The target is a Corynebacterium protein containing a YchJ-like middle NTF2-like domain, and the sequence used here may cover that domain alone.

Target sequence: MSNQVTACPCMTSLPFHECCQPLINFSKIAPTATALMRSRFTAFAIGNPQYLAATWHPLTRPTDLELDPALVWTRLIVHDSTQGGLLDTEGTVDFTACYEFEGSRGKHHERSHFTRVEGLWTYVNGIVT

Its binding site consists mostly of loops, and the binder is an antibody Fv, numbered sequentially along each chain rather than by an antibody convention.

Starting design: VH: QVQLQQSGPRLVRPSQTLSLTCAISGDGSSLRNYAWSWIRQSPSRGLEWLGRTEQFGPPSNEYAVSVKSRITVNPDTSRNQFTLQLNSVTPEDTALYYCARGVKDRHITIFDYWGQGTLVTVSS VL: QSALTQPASVSGSPGQSITISCTGTSSDIGDYNYVTWYQQHPDKAPKVLLYYDNERASGVSSRFSGSKSGNTASLTISGLQAEDQADYHCSSLEDNDITVFGGGTKLTVL

Folding the sequences together gives this model.
């Protein structure tokens, strides 16, 4: 099946194969905290727990990450970020992830914290509101 | 902190091979997570990017057209270092050689850490 | 031979503003490739000043700023100080992959 012209779930307007696919396939690393956060949203949306575990800060990573197949992530809105740039070592990203669960729509709003471990951006934790 | 420490000879005869080593240490130092380049500097040419190695995913190398036929950049992940080999040198290859760490994103590469530099003279 | 063109030298007096240009082509700066500026003091390796055309690296004074128009990027140093005397290099990507540098500009503070 061709991946051409398939839009990336993370809402960058880029095709998946030019956006999150190389990150999720471990062909490239996320250059910024926002890029990592978008790739993790995509991993949730396509059901890839291996990528989620690999990009979780070791000290905060859950021991038994299981994704609920009934939870369908449908849209991502990135509101703001602080630091998290190409040359930074820490950053935050404020976003809303929209979902459907058992026919109902919902939103998950979080300000997530990221830090580099061995040069790689990782998700640490977040404040959900 | 990342440190790039260079070693290698400072005098090379014409037609021989120039070989330099860059050893990487410190936090954020994994060879597999960045693009690693050799860059040289001379009064006549300024800074000149020579080539890079990337070890993230499938290993890949890329070289500048001007030296592509003579250059090899060799990673050594077990020693966390990478080397430059430049064959068939001439006096035009006399320069200050740097290794550098490259941080890549779409449409940009930034060299945020550099070795101390090795002045290599090519002469008889 | 440099892919990006910079003036060989510029000079200014303390307190003045100076601008260093970096001109490329449609295959580098003109193809959406960002410009990075490096400062290099004598006998030192280059260090990042600006990236993404105008983003300052950590610890870089707000006296340094960047701009870009068409194929030409500019580094502006306001309130010139003696320690700004250095060589300045621009860089970009060619063909969205290969790193290219300007020829370098020697800044003299009079």
């Amino acid at each position: 099946m061709s991946n051409q012209v398939t839009a990336c779930p993370c809402m960058t307007s880029l095709p998946f194969h030019e956006c999150c696919q190389p990150l999720i396939n471990f062909s490239k690393i996320a250059p910024t905290a926002t890029a990592l956060m978008r790739s993790r949203f995509t991993a949730f949306a396509i059901g890839n727990p291996q990528y989620l575990a690999a990009t979780w800060h070791p000290l905060t990573r859950p021991t038994d990450l299981e994704l609920d197949p009934a939870l369908v992530w449908t849209r991502l809105i990135v509101h703001d970020s602080t630091q998290g740039g190409l040359l930074d070592t820490e950053g935050t990203v404020d976003f809303t992830a929209c979902y459907e669960f058992e026919g109902s729509r919902g939103k998950h709003h979080e300000r997530s914290h990221f830090t580099r471990v061995e040069g790689l951006w990782t998700y640490v934790n977040g404040i959900v509101t | 902190q990342v440190q790039l420490q260079q070693s290698g000879p400072r005098l090379v005869r014409p037609s021989q091979t120039l070989s330099l080593t860059c050893a990487i240490s410190g936090d954020g130092s994994s060879l597999r997570n960045y693009a690693w380049s050799w860059i040289r500097q001379s009064p006549s040419r300024g800074l000149e990017w020579l080539g890079r190695t990337e070890q993230f995913g499938p290993p890949s190398n890329e070289y500048a057209v001007s030296v592509k036929s003579r250059i090899t950049v060799n990673p050594d992940t077990s020693r966390n270092q990478f080397t430059l080999q430049l064959n068939s040198v001439t006096p035009e290859d006399t320069a200050l050689y740097y290794c550098a760490r490259g941080v890549k994103d779409r449409h940009i590469t930034i060299f945020d850490y550099w070795g101390q530099g090795t002045l290599v003279t090519v002469s008889s | 031979q440099s892919a990006l063109t910079q003036p060989a030298s510029v000079s200014g007096s303390p307190g003045q503003s100076i601008t260093i240009s970096c001109t490329g082509t449609s295959s580098d700066i003109g193809d959406y490739n960002y410009v990075t500026w490096y400062q290099q003091h004598p006998d030192k390796a280059p260090k990042v000043l600006l990236y993404y055309d105008n983003e300052r690296a950590s610890g870089v004074s707000s006296r340094f700023s960047g701009s870009k128009s068409g194929n030409t990027a500019s580094l502006t140093i306001s309130g010139l100080q003696a320690e700004d005397q250095a060589d300045y290099h621009c860089s970009s990507l060619e063909d969205n992959d290969i790193t290219v540098f300007g020829g370098g500009t020697k800044l003299t503070v009079l």

On the target, Leu86 and Leu87 form a hydrophobic patch near Pro31, facing heavy-chain CDR-H3 and light-chain Tyr51. The target stretch from Phe26 to Ile29 meets CDR-H2, and the turn from Glu118 to Leu120 meets CDR-H1. All structures and outcomes here are computed, and none has been confirmed by experiment. Each mutant is built on and compared with the baseline, the best design up to that point.

Heavy-chain I110W replaces a CDR-H3 isoleucine that rests against target Leu86 and Leu87. For this mutant, binding to the target probably deteriorates, and the baseline stands. No reliable pose emerges, so the new contacts are unknown. Tryptophan is also hydrophobic, but its indole may be too bulky for the space beside the leucines.

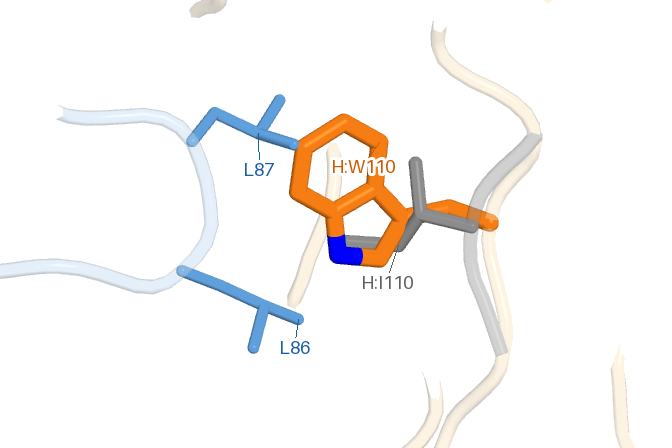
Heavy-chain I110W is laid onto the baseline pose beside target Leu86 and Leu87, with the old side chain gray, the new one orange and target residues blue. Here and below, any dashes link polar atoms that lie close in one sampled model; the discussion ignores those that don't recur across predictions.

Heavy-chain D112M changes a CDR-H3 aspartate that touches target Leu87. Predicted binding is diminished, and the aspartate stays. The mutant cannot be placed with confidence. Although methionine would seem a natural partner for leucine, an aspartate at the base of CDR-H3 often helps shape the loop, and that role may matter more.

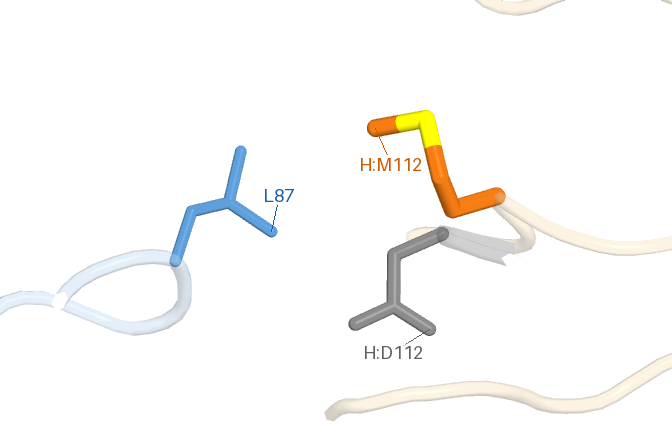
Heavy-chain D112M is shown with target Leu87.

Heavy-chain F56Y adds a hydroxyl to a CDR-H2 ring lying along target Phe26, Ser27, Lys28 and Ile29. The swap is predicted to benefit binding, and the mutant becomes the baseline. The tyrosine keeps those contacts and also reaches target Leu120. No new hydrogen bond is evident, so the gain may come from slightly longer reach with the same aromatic face.

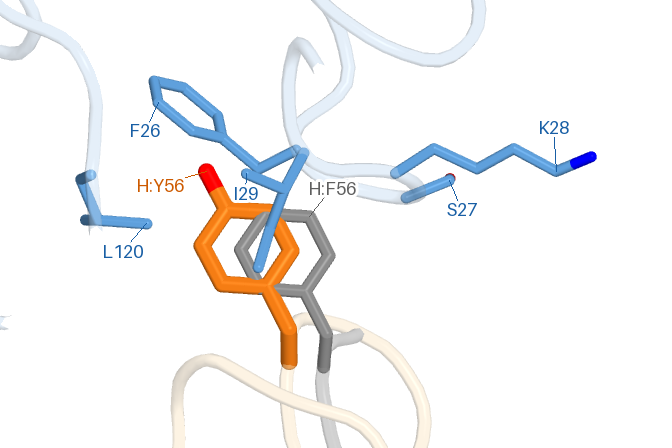
Heavy-chain F56Y is shown with target Phe26, Ser27, Lys28, Ile29 and Leu120.

Heavy-chain D105M replaces a CDR-H3 aspartate that sits against target Pro31 and Leu86. With methionine in place, the binder is expected to fall far short of the baseline, and the swap is dropped. No dependable pose is found. Despite its nonpolar neighbors, this position may need a short or charged side chain.

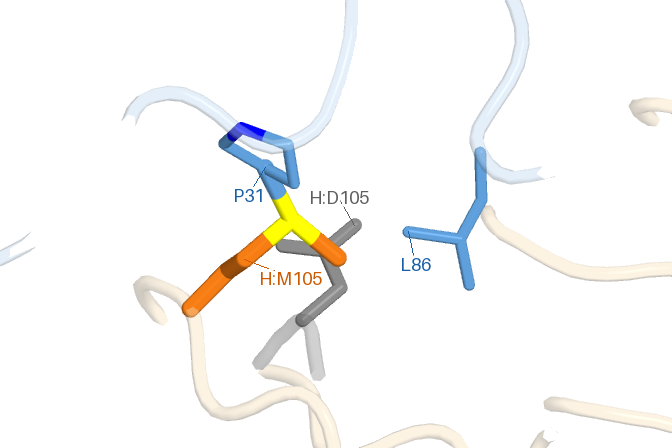
Heavy-chain D105M is shown with target Pro31 and Leu86.

Heavy-chain D105I puts a branched hydrocarbon in place of the same aspartate, beside target Pro31 and Leu86. In this mutant, the modelled hold on the target is much weaker, so the aspartate remains. The binding geometry is again uncertain. Isoleucine is shorter than methionine, which suggests that length alone is not the difficulty.

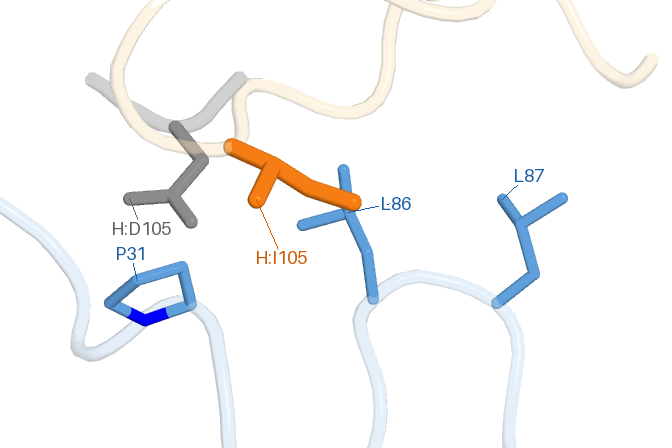
Heavy-chain D105I is laid onto the baseline pose near target Pro31, Leu86 and Leu87.

Heavy-chain Y56D exchanges the ring that spans target Phe26 to Ile29 and Leu120 for a small carboxylate. Predicted binding deteriorates sharply, and the tyrosine is retained. There is no trustworthy pose to inspect. Aspartate presumably cannot cover the surface that either aromatic residue covers, and the nearby positive charge of target Lys28 does not appear to compensate.

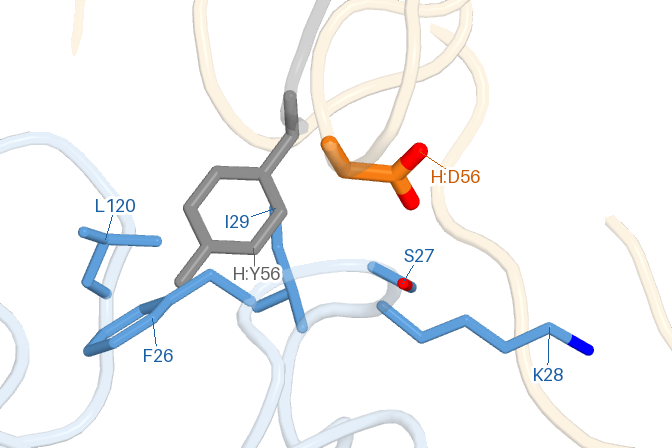
Heavy-chain Y56D is laid onto the baseline pose with target Phe26, Ser27, Lys28, Ile29 and Leu120.

Heavy-chain Y34F removes the hydroxyl from a CDR-H1 tyrosine that lies against target Gly119. Computed binding is essentially preserved, and the baseline keeps its tyrosine. Phenylalanine makes the same contact, while heavy-chain Tyr56 loses touch with target Leu120. Glycine lets a ring approach the backbone closely, and the ring seems to matter more here than its hydroxyl.

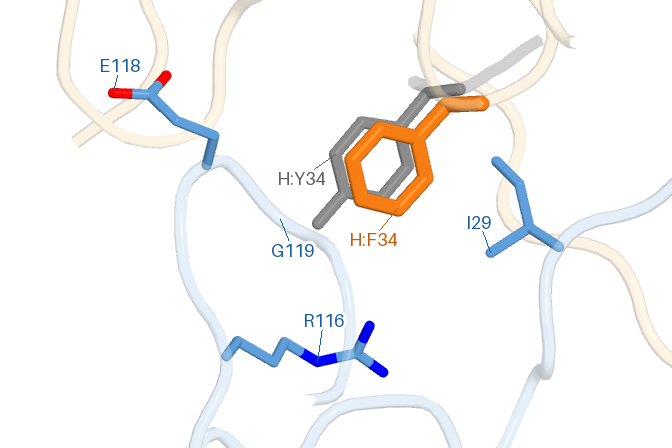
Heavy-chain Y34F is shown with target Ile29, Arg116, Glu118 and Gly119.

Heavy-chain I110L moves the branch point of the side chain that meets target Leu86 and Leu87. For predicted binding, the swap is of little consequence, and it is not adopted. The new leucine only grazes the pair, and heavy-chain Pro58 loses contact with target Ser27. The contacts do not explain why this looser fit costs so little.

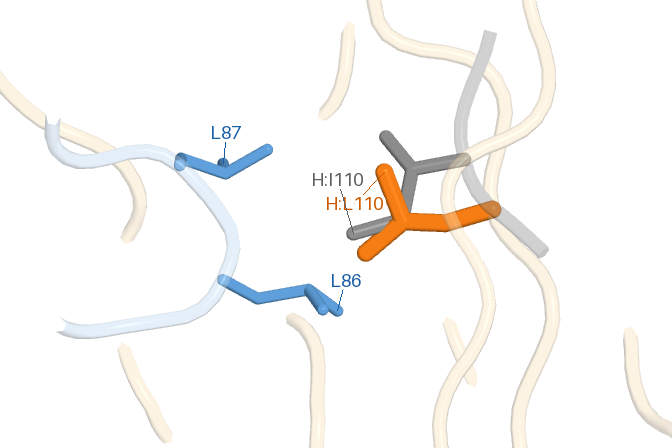
Heavy-chain I110L is shown with target Leu86 and Leu87.

Heavy-chain I110V trims one carbon from that isoleucine, which still rests on target Leu86 and Leu87. With valine in place, the binder is predicted to outbind the baseline, and it takes over that role. Valine keeps contact with both leucines. Elsewhere, heavy-chain Gly28 loses a backbone hydrogen bond to target Gly119, and heavy-chain Tyr56 parts from target Phe26 and Ser27. These losses do not account for a gain, but the smaller side chain may settle against the patch with less crowding.

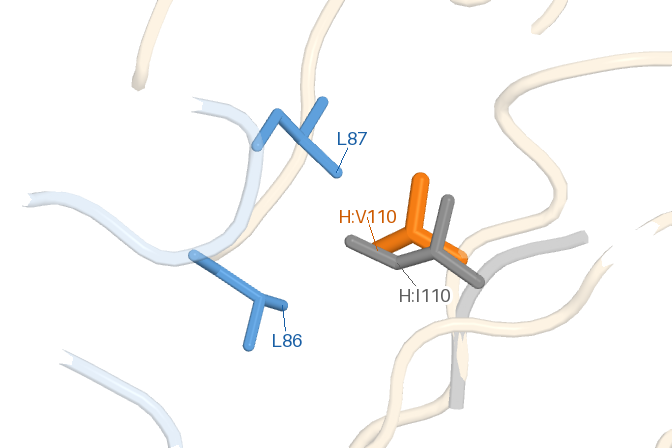
Heavy-chain I110V is shown with target Leu86 and Leu87.

Heavy-chain N33Y replaces a CDR-H1 asparagine that touches target Ile29 and Gly119 and hydrogen-bonds to the backbone of Glu118. In this mutant, the predicted hold is much stronger, and the swap joins the baseline. The tyrosine gives up that hydrogen bond but spreads over target Ile29, Glu118, Gly119 and Leu120. Heavy-chain Ser30 now forms a backbone-to-backbone hydrogen bond with target Glu118, and heavy-chain Tyr56 regains target Phe26 and Ser27. The broad ring probably bridges the two target loops and steadies the neighboring contacts, while the turn still has a hydrogen-bonding partner.

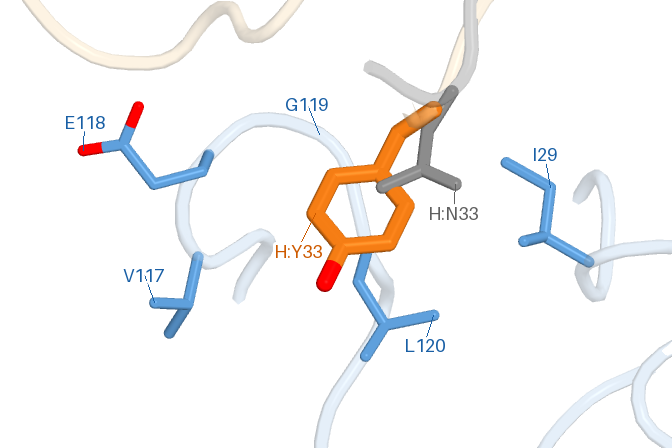
Heavy-chain N33Y is shown with target Ile29, Val117, Glu118, Gly119 and Leu120.

Heavy-chain L31I alters a CDR-H1 leucine that has no persistent contact with the target. Binding probably remains about the same in the computed complex, and the leucine is kept. Isoleucine finds no lasting partner either, as might be expected of a conservative swap outside the contact surface.

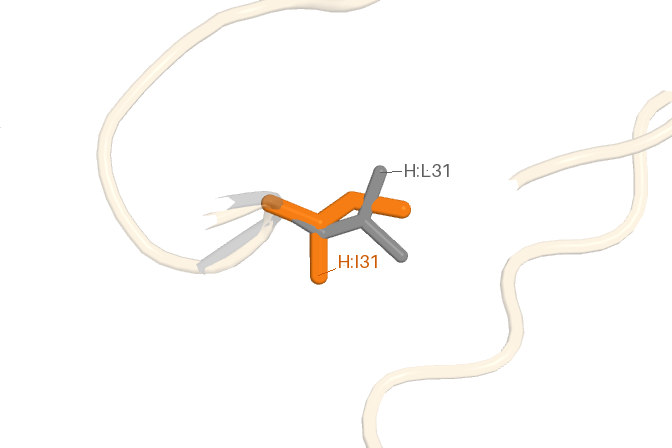
Heavy-chain L31I is shown with no target residue close enough to be drawn.

Light-chain Y51G removes a framework side chain that leans on target Leu86 and Leu87. Predicted binding is greatly diminished, and the baseline is unchanged. The mutant has no well-defined pose. The ring likely forms part of the wall around the two leucines, and glycine would leave a gap there and might also loosen the framework.

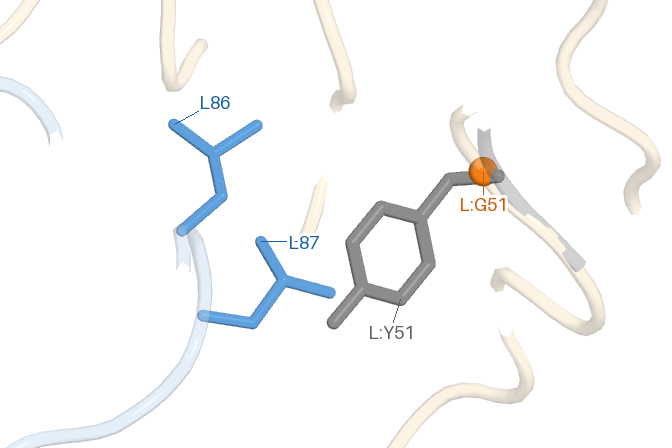
Light-chain Y51G is laid onto the baseline pose beside target Leu86 and Leu87.

Heavy-chain V110I puts isoleucine back where valine touches target Leu86 and Leu87, now with heavy-chain Tyr33 present. The swap is predicted to be very harmful to binding, so valine stays. Isoleucine still meets both leucines, but heavy-chain Arg106 loses its hydrogen bond to the backbone of target Glu18. The extra carbon may displace CDR-H3. The gap between the two residues is wider than before, which suggests that the fit depends on the rest of the interface.

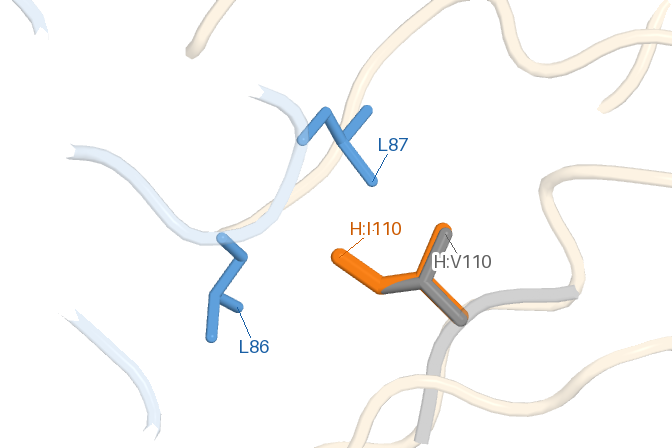
Heavy-chain V110I is shown with target Leu86 and Leu87.

Heavy-chain R106T shortens the CDR-H3 residue that bonds to the backbone of Glu18, in a target helix. With threonine in place, the binder is expected roughly to match the baseline, which keeps its arginine. Threonine loses the bond and merely brushes target Lys28. That bond therefore seems dispensable, and its loss alone is unlikely to explain the V110I result.

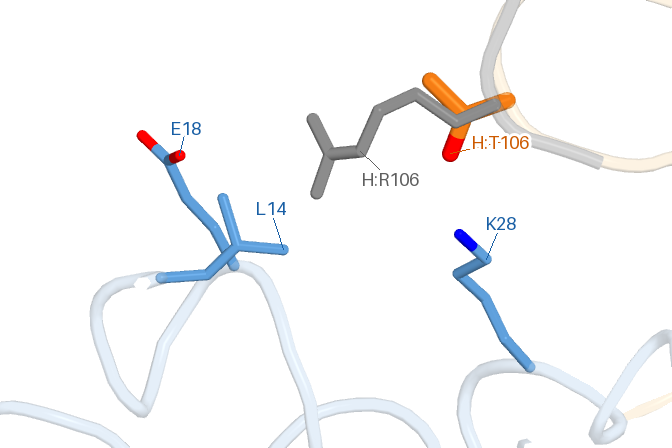
Heavy-chain R106T is shown with target Leu14, Glu18 and Lys28.

Heavy-chain D105L replaces the aspartate, which now touches target Pro31, with a nonpolar residue of similar shape. For this mutant, predicted binding deteriorates severely, and the swap is set aside. Its contacts cannot be assigned reliably. Because leucine branches at the same atom as aspartate, the missing carboxylate is the likelier cause.

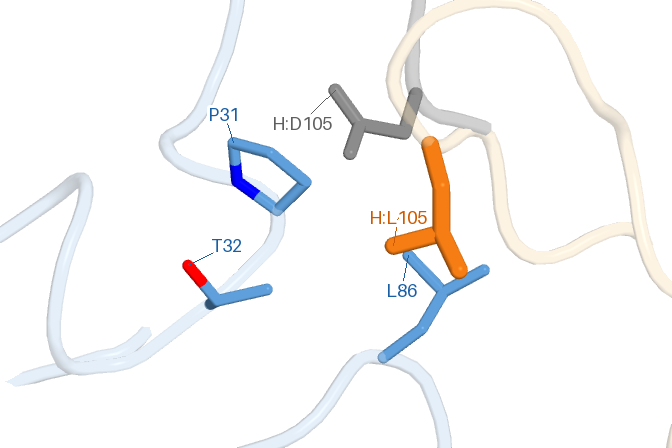
Heavy-chain D105L is laid onto the baseline pose near target Pro31, Thr32 and Leu86.

Heavy-chain D105V substitutes a compact hydrophobic residue for the aspartate beside target Pro31. Computed binding is much diminished, and the aspartate stays. No convincing pose results. Methionine, isoleucine, leucine and valine all fare badly despite their different sizes, so the aspartate may support the loop's conformation or solvation in a way its target contacts do not reveal.

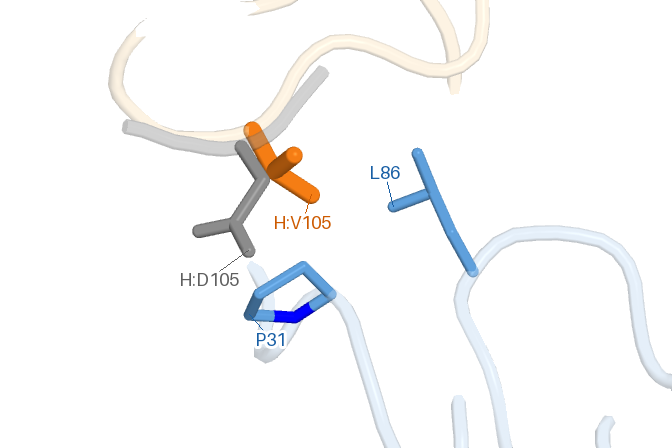
Heavy-chain D105V is laid onto the baseline pose near target Pro31 and Leu86.

The best design of the series carries heavy-chain N33Y/F56Y/I110V. It is predicted to bind far better than the starting design, and its interface is modelled with confidence.

Final design: VH: QVQLQQSGPRLVRPSQTLSLTCAISGDGSSLRYYAWSWIRQSPSRGLEWLGRTEQYGPPSNEYAVSVKSRITVNPDTSRNQFTLQLNSVTPEDTALYYCARGVKDRHITVFDYWGQGTLVTVSS VL: QSALTQPASVSGSPGQSITISCTGTSSDIGDYNYVTWYQQHPDKAPKVLLYYDNERASGVSSRFSGSKSGNTASLTISGLQAEDQADYHCSSLEDNDITVFGGGTKLTVL

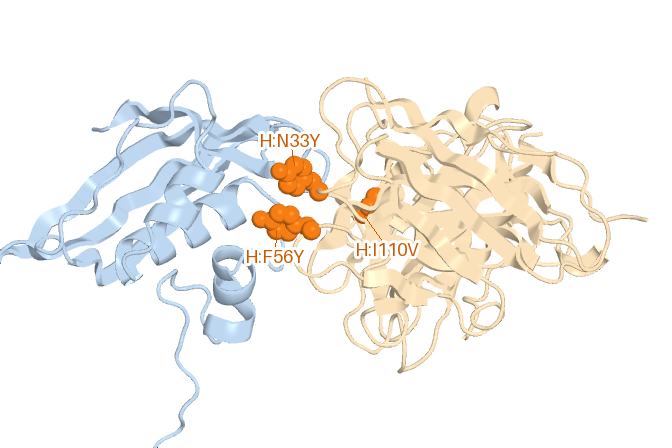
The final complex is shown with the target pale blue, the binder pale orange and the side chains of heavy-chain N33Y/F56Y/I110V as orange spheres.

The predictions favor a binder that lays aromatic rings across the target's Phe26 to Ile29 and Glu118 to Leu120 loops. Tyrosine is the preferred residue among those tried at heavy-chain positions 33 and 56, while either tyrosine or phenylalanine serves at 34. Around target Leu86 and Leu87, they favor a close but uncrowded enclosure, with a small branched valine at heavy-chain 110 and the ring of light-chain Tyr51. Heavy-chain Val103 and light-chain Tyr52 also line this patch, though neither is varied. Aspartate is favored at heavy-chain 112 and especially 105, whereas heavy-chain 31 and 106 tolerate the swaps tried.

The changes to avoid, on these predictions, are hydrophobic replacements for those aspartates, tryptophan or a return to isoleucine at heavy-chain 110, and loss of the ring at heavy-chain 56 or light-chain 51. A nonpolar neighbor on this target is not reason enough to make the facing binder residue nonpolar.